# Engineering a nanobody against a DUF2283 domain-containing protein

A glycine, with no side chain to cover its backbone, sits in a loop of the target, a DUF2283 domain-containing protein. The site around it is rich in aspartate and glutamate, interspersed with hydrophobic residues. All structures here are computed, and every verdict on binding comes from a prediction of the interface rather than a measurement.

Target sequence: MTITNSIEWEYDINGDSMFINEMEPYEYKESIEITDDIILDLDVNNKVVALEILDVSEVFGIEKKYIEQYLESIEADIITTDKLISIKALFTFSLDDESVPKVLDETTENDMGLLIPKTHLTTPAYAK

Starting nanobody: EVQLVESGGGLVQAGGSLRLSCVASGIIVENHYMAWYRQPPGNERDWVATIRLSKIYYADSVKGRFTVSRDNAKNTLYLQMNSLEPEDTATYYCWDQRNKIWGQGTLVTVSS

The predicted pose of the binder on its target:
């Protein structure tokens, strides 16, 4: 069963980081590093409530000053097995009136055997 | 309740050094996106530095002179300021991004 969370996002140009979090209030428990640049936040029930991306301009190959203005939507799927935690995220940017997808597709070991529900994160249809 | 308390400010000669501390309660500093900002007299609050996990970012005006670090045992964020200039005079604030919480600030005055 897939949990679907509507998310909001904020880009911090000063730290070149993007914080993407569930719109409903949640009680943060811990973070999981998928890579050096991709971090998941879990709530107290092991639900994925946030996605954090560091070095955003390098990750997407887009200059810092344009990231907030160009980003149109975010969709992410988090899938966990006994052995692995996987994220596949689609960031859609508007460049020269064309939609340009940027895909993050990363997997790490589920060393702690976390029971994380299958999760879909999406920007709301009415956002911006 | 989340609280950030800055300390270590004071009067220092140009070229001197100070270390600021930000002691946190209600959060674990290691798990948070934290930053230092400063507000020069009569001006807007300016970003100084950000720390998240092992990544640290600095404003161009402070690179090479300022260093951010953490002491996880004391739940404390530090800002080491070297080669201070009069333009570094400001009230320095610690910031926790997740809770959108500022500390009360600590005043640094750099005399020429």

Numbering is sequential along each chain and follows no antibody scheme. Each round alters the reference, meaning the best design so far.

## Round 1: Leu53Val + Tyr57Phe

Leu53Val + Tyr57Phe is predicted to make the binder far less potent than the starting reference. In CDR2, Leu53 rests against target Glu33 and Ile39, while Tyr57 covers target Gly15 and hydrogen-bonds to target Asp55. Valine shortens the first side chain and phenylalanine removes the hydroxyl of the second. The variant cannot be placed reliably, and neither change can be blamed alone.

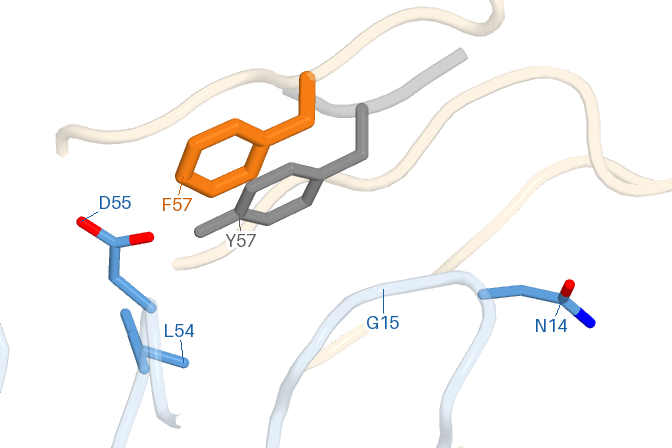
Tyr57Phe is shown near target Asn14, Gly15, Leu54 and Asp55, with the old side chain gray, the new one orange and target residues blue. The close-ups each come from a single predicted structure, whose polar contacts are dashed; some don't hold up in repeat predictions, and the text doesn't count them.

## Round 2: Lys55Tyr

Carrying Lys55Tyr, the binder forms a far weaker modelled interaction than the reference. Lys55, in CDR2, makes salt bridges with target Asp37 and Asp55 and lies against target Leu54. Neutral tyrosine cannot replace those bridges, which may be why no dependable binding arrangement emerges.

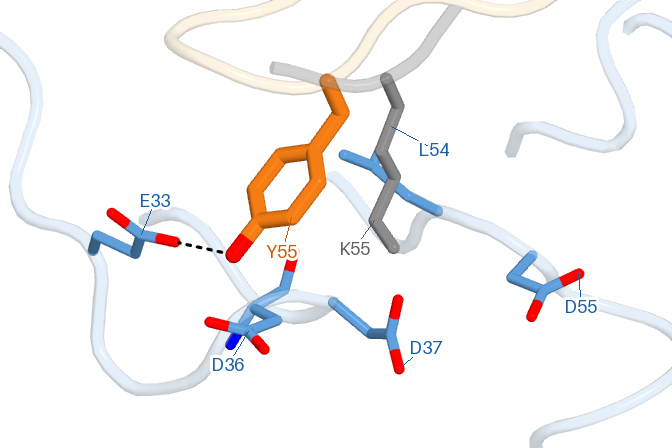
Lys55Tyr is shown near target Asp36, Asp37, Leu54 and Asp55.

## Round 3: Tyr33Ser

Tyr33Ser sharply decreases predicted affinity. This CDR1 tyrosine leans against target Asp12 and Ser17 and hydrogen-bonds to both. Serine keeps a hydroxyl but probably lacks the reach and surface of the ring, and the binder's placement becomes uncertain.

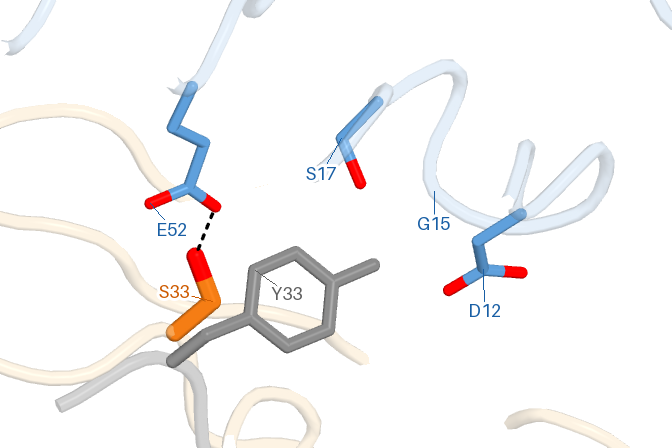
Tyr33Ser is shown near target Asp12, Gly15, Ser17 and Glu52.

## Round 4: Lys55Arg

The computed effect of Lys55Arg on binding is a large reduction. Arginine preserves the charge facing target Asp37 and Asp55, yet yields no trustworthy complex. Charge alone therefore seems insufficient, and lysine's slimmer tip may fit these loop aspartates better.

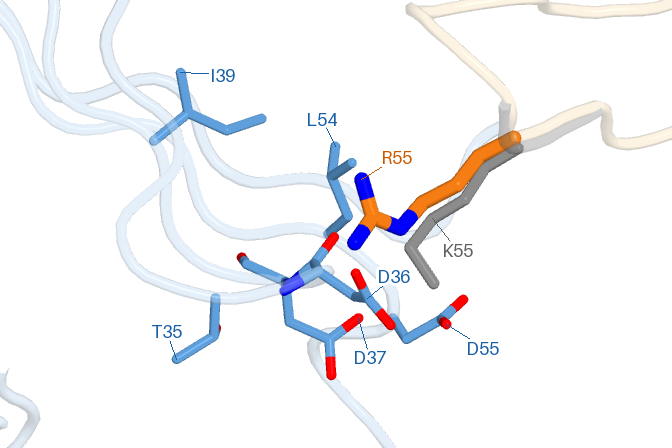
Lys55Arg is overlaid on the reference pose near target Asp36, Asp37, Leu54 and Asp55.

## Round 5: Ser54Arg

Following Ser54Arg, predicted binding is enhanced. Ser54, in CDR2, has no lasting contact with the target, whereas arginine forms salt bridges with target Glu33 and Asp36. A long, positive side chain appears to recruit acids beyond serine's reach. This design becomes the reference.

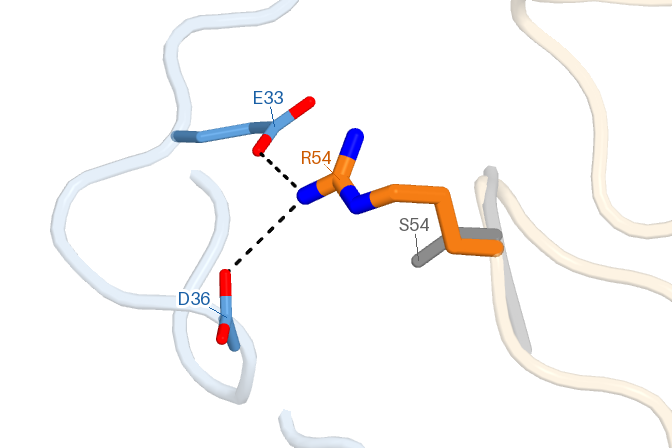
Ser54Arg is shown near target Glu33 and Asp36.

## Round 6: Leu53Arg

Leu53Arg is expected to render the binder far less potent than the reference. Target Glu33 might seem a natural partner for arginine, but the leucine also touches hydrophobic target Ile39. No reliable complex results, perhaps because a charged group is poorly accommodated against that nonpolar surface.

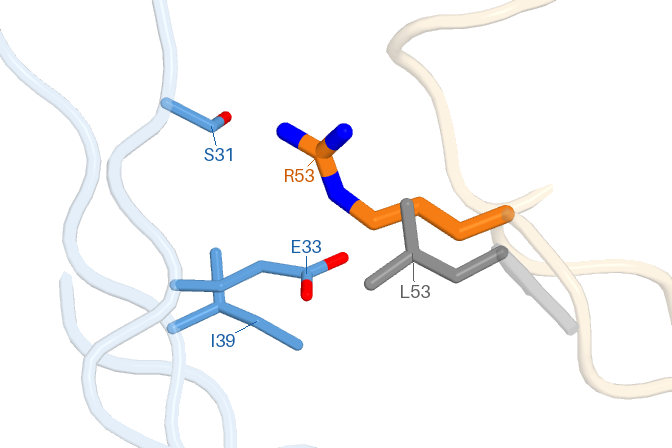
Leu53Arg is shown near target Ser31, Glu33 and Ile39.

## Round 7: Tyr57His + Arg98His

With Tyr57His + Arg98His, the modelled interaction is stronger than that of the reference. Binder His57 retains tyrosine's contact with target Gly15 and its hydrogen bond to target Asp55. In CDR3, position 98 trades contact with target Tyr28 and a salt bridge to target Asp41 for a hydrogen bond to target Glu52. Meanwhile, binder Arg52 picks up target Asp41, Ser31 and Ile39. This round cannot divide the credit, and both changes enter the reference.

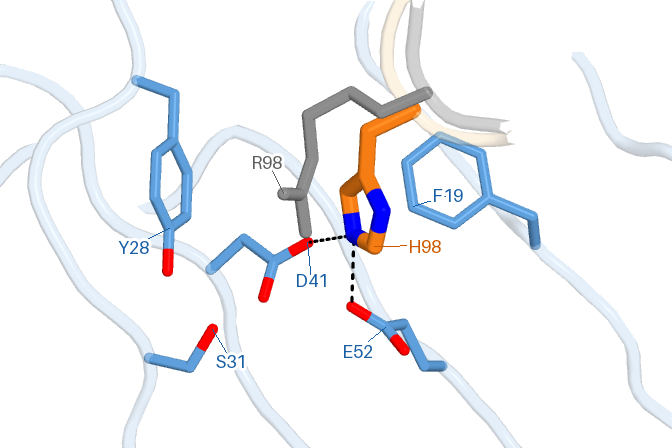
Arg98His is shown near target Tyr28, Ser31, Asp41 and Glu52.

## Round 8: Leu53Pro

Within the binder, Leu53Pro greatly lowers computed affinity and leaves the binding geometry unresolved. Proline lacks leucine's reach toward target Glu33 and Ile39, and its ring constrains the backbone, possibly distorting CDR2.

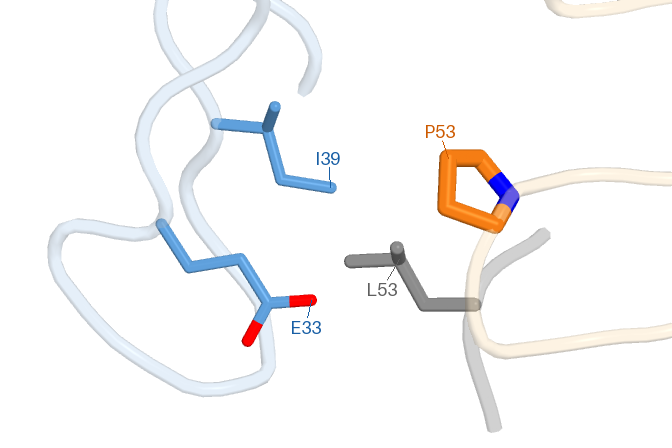
Leu53Pro is shown near target Glu33 and Ile39.

## Round 9: Arg54Ser

Judged against the reference, the predicted effect of Arg54Ser is reduced binding. The salt bridges to target Glu33 and Asp36 disappear, and new contacts from binder His32 and His98 to target Tyr28 do not compensate. The reversal supports the reading of round 5, and Arg54 stays.

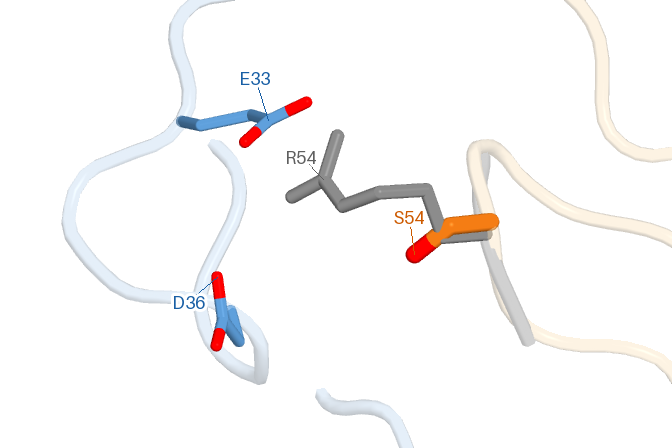
Arg54Ser is shown near target Glu33 and Asp36.

## Round 10: Lys55Trp

After Lys55Trp, modelled binding is greatly reduced. Tryptophan still lies against target Leu54 and Asp55, but the salt bridges are gone. Binder Thr50 and His57 also lose target Gly15, and the histidine loses its hydrogen bond to target Asp55, suggesting that the bulky ring displaces its neighbours.

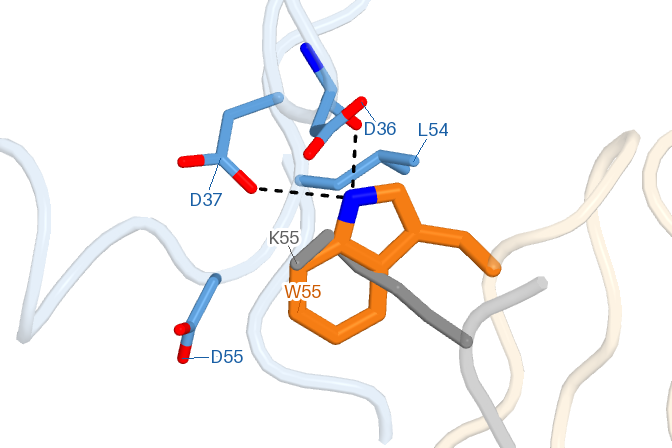
Lys55Trp is shown near target Asp36, Asp37, Leu54 and Asp55.

## Round 11: His98Lys

His98Lys is predicted to make the binder more potent than the reference. Where histidine offers a hydrogen bond to target Glu52, lysine forms salt bridges with target Asp41 and Glu52 and rests against target Tyr28. A flexible chain ending in a full positive charge seems well matched to this patch.

Elsewhere, binder Arg52 releases target Ser31 and Asp41. Binder Tyr33 settles against target Asp12 and exchanges its hydrogen bond to target Ser17 for one to the backbone of target Gly15. Lys98 joins the reference.

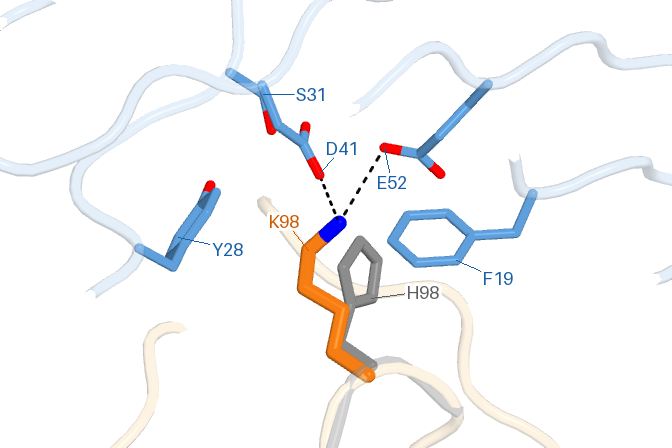
His98Lys is shown near target Tyr28, Ser31, Asp41 and Glu52.

## Round 12: Gln97Val

Carrying Gln97Val, the binder forms a weaker computed interaction than the reference. Gln97, in CDR3, lies against target Phe19, whereas valine only grazes target Asp12. Binder Lys98 also loses target Tyr28, although other contacts appear elsewhere. Valine is more hydrophobic, but apparently too short to reach the phenylalanine ring.

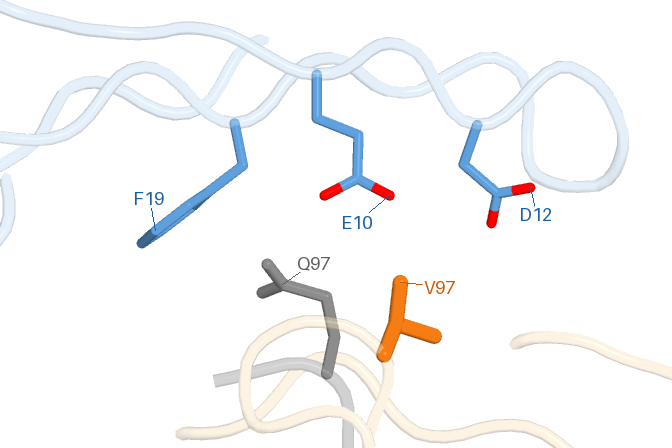
Gln97Val is shown near target Glu10, Asp12 and Phe19.

## Round 13: Tyr33Ile + Arg52Lys

Tyr33Ile + Arg52Lys strongly decreases predicted affinity. Isoleucine touches target Leu54 but cannot make tyrosine's hydrogen bonds to target Asp12 and Gly15. In CDR2, Lys52 keeps the salt bridge to target Glu52 and contact with target Leu54, but loses target Ile39. Round 3 makes the missing tyrosine a plausible cause, though either change may contribute.

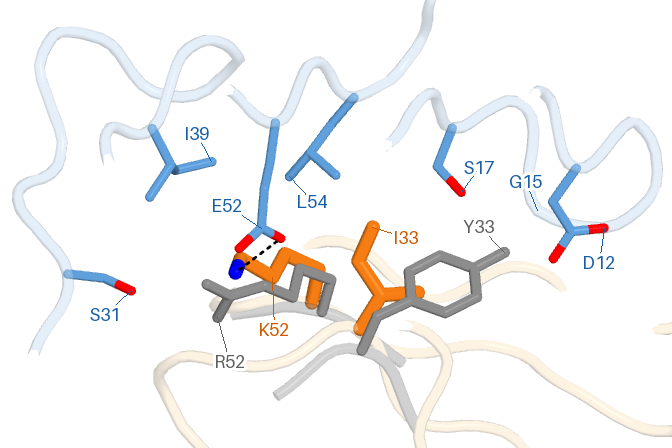
Tyr33Ile + Arg52Lys is shown near target Asp12, Gly15, Ile39, Glu52 and Leu54.

## Round 14: His57Tyr

The modelled effect of His57Tyr on binding is a large reduction. Both rings cover target Gly15 and hydrogen-bond to target Asp55, and binder Tyr33 even regains its bond to target Ser17, so the contacts do not explain the result. It does isolate a preference for histidine in this reference, suggesting that Tyr57His contributes in round 7.

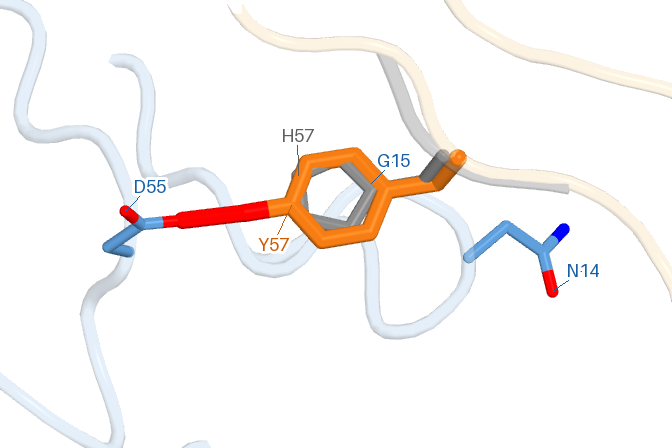
His57Tyr is shown near target Asn14, Gly15 and Asp55.

## Round 15: Lys98Ser

Following Lys98Ser, predicted binding falls steeply. Serine, short and neutral, keeps neither the salt bridges to target Asp41 and Glu52 nor the contact with target Tyr28. Binder Tyr33 also loses its bond to the target backbone. As in round 11, reach and charge appear to matter here.

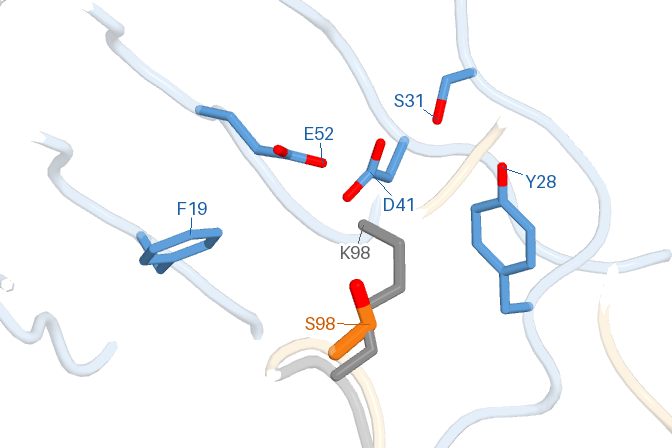
Lys98Ser is shown near target Tyr28, Ser31, Asp41 and Glu52.

## Round 16: Leu53Phe + Lys100Arg

Leu53Phe + Lys100Arg is expected to leave the binder far less potent than the reference. Binder Phe53 still meets target Glu33 and Ile39, and Arg100, in CDR3, preserves the salt bridge to target Glu10. Binder Tyr33 loses its bond to target Gly15, while other contacts form. The larger side chains may fit less well, but the contacts neither explain so large a loss nor single out one change.

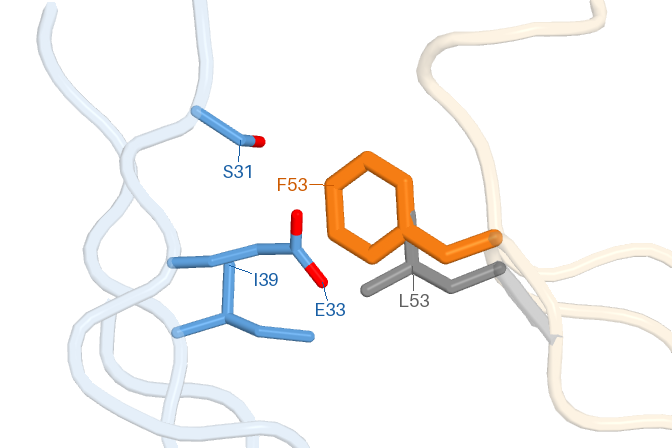
Leu53Phe is shown near target Ser31, Glu33 and Ile39.

## Round 17: Tyr33Asn + Arg52Ile

With Tyr33Asn + Arg52Ile, the computed interaction is far weaker than that of the reference. Asparagine hydrogen-bonds to target Ser17 but misses target Asp12 and Gly15. Isoleucine retains target Leu54 while giving up target Ile39 and the salt bridge to target Glu52. Binder Gln97 also loses target Phe19. Both shorter side chains plausibly contribute, but their effects cannot be separated.

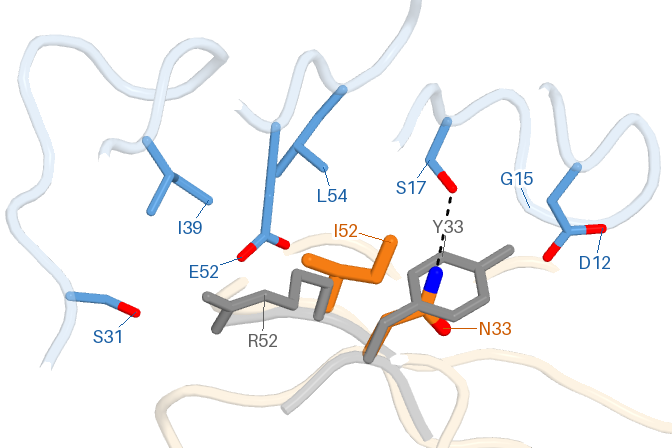
Tyr33Asn + Arg52Ile is shown near target Asp12, Gly15, Ser17, Ile39, Glu52 and Leu54.

## The final design

The best design is the reference from round 11. It carries Ser54Arg + Tyr57His + Arg98Lys and is predicted to bind far better than the start, with a confidently modelled interface.

Final sequence: EVQLVESGGGLVQAGGSLRLSCVASGIIVENHYMAWYRQPPGNERDWVATIRLRKIHYADSVKGRFTVSRDNAKNTLYLQMNSLEPEDTATYYCWDQKNKIWGQGTLVTVSS

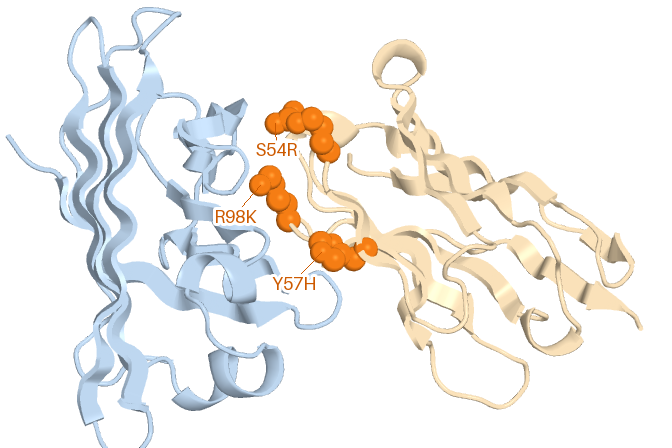
The final complex is shown with the target pale blue, the binder pale orange and side chains that differ from the start as orange spheres.

## What this target wants from a binder

The predictions favor long, positive side chains placed at particular groups of acids: binder Arg54 at target Glu33 and Asp36, binder Lys55 at target Asp37 and Asp55, and binder Lys98 at target Asp41 and Glu52. Binder Arg52 and Lys100 add salt bridges, although neither is tested alone.

Among these charges, the predictions favor tyrosine at binder position 33 for hydrogen bonding, leucine at 53 against target Ile39, histidine at 57 over target Gly15, and glutamine at 97 against target Phe19.

They disfavor short replacements at binder positions 33, 54, 97 and 98, aromatic rings at 55, and arginine or proline at 53. Even changes that preserve charge or contacts, such as Lys55Arg and His57Tyr, carry large predicted penalties, so the exact side chain appears to matter as well as its general chemistry.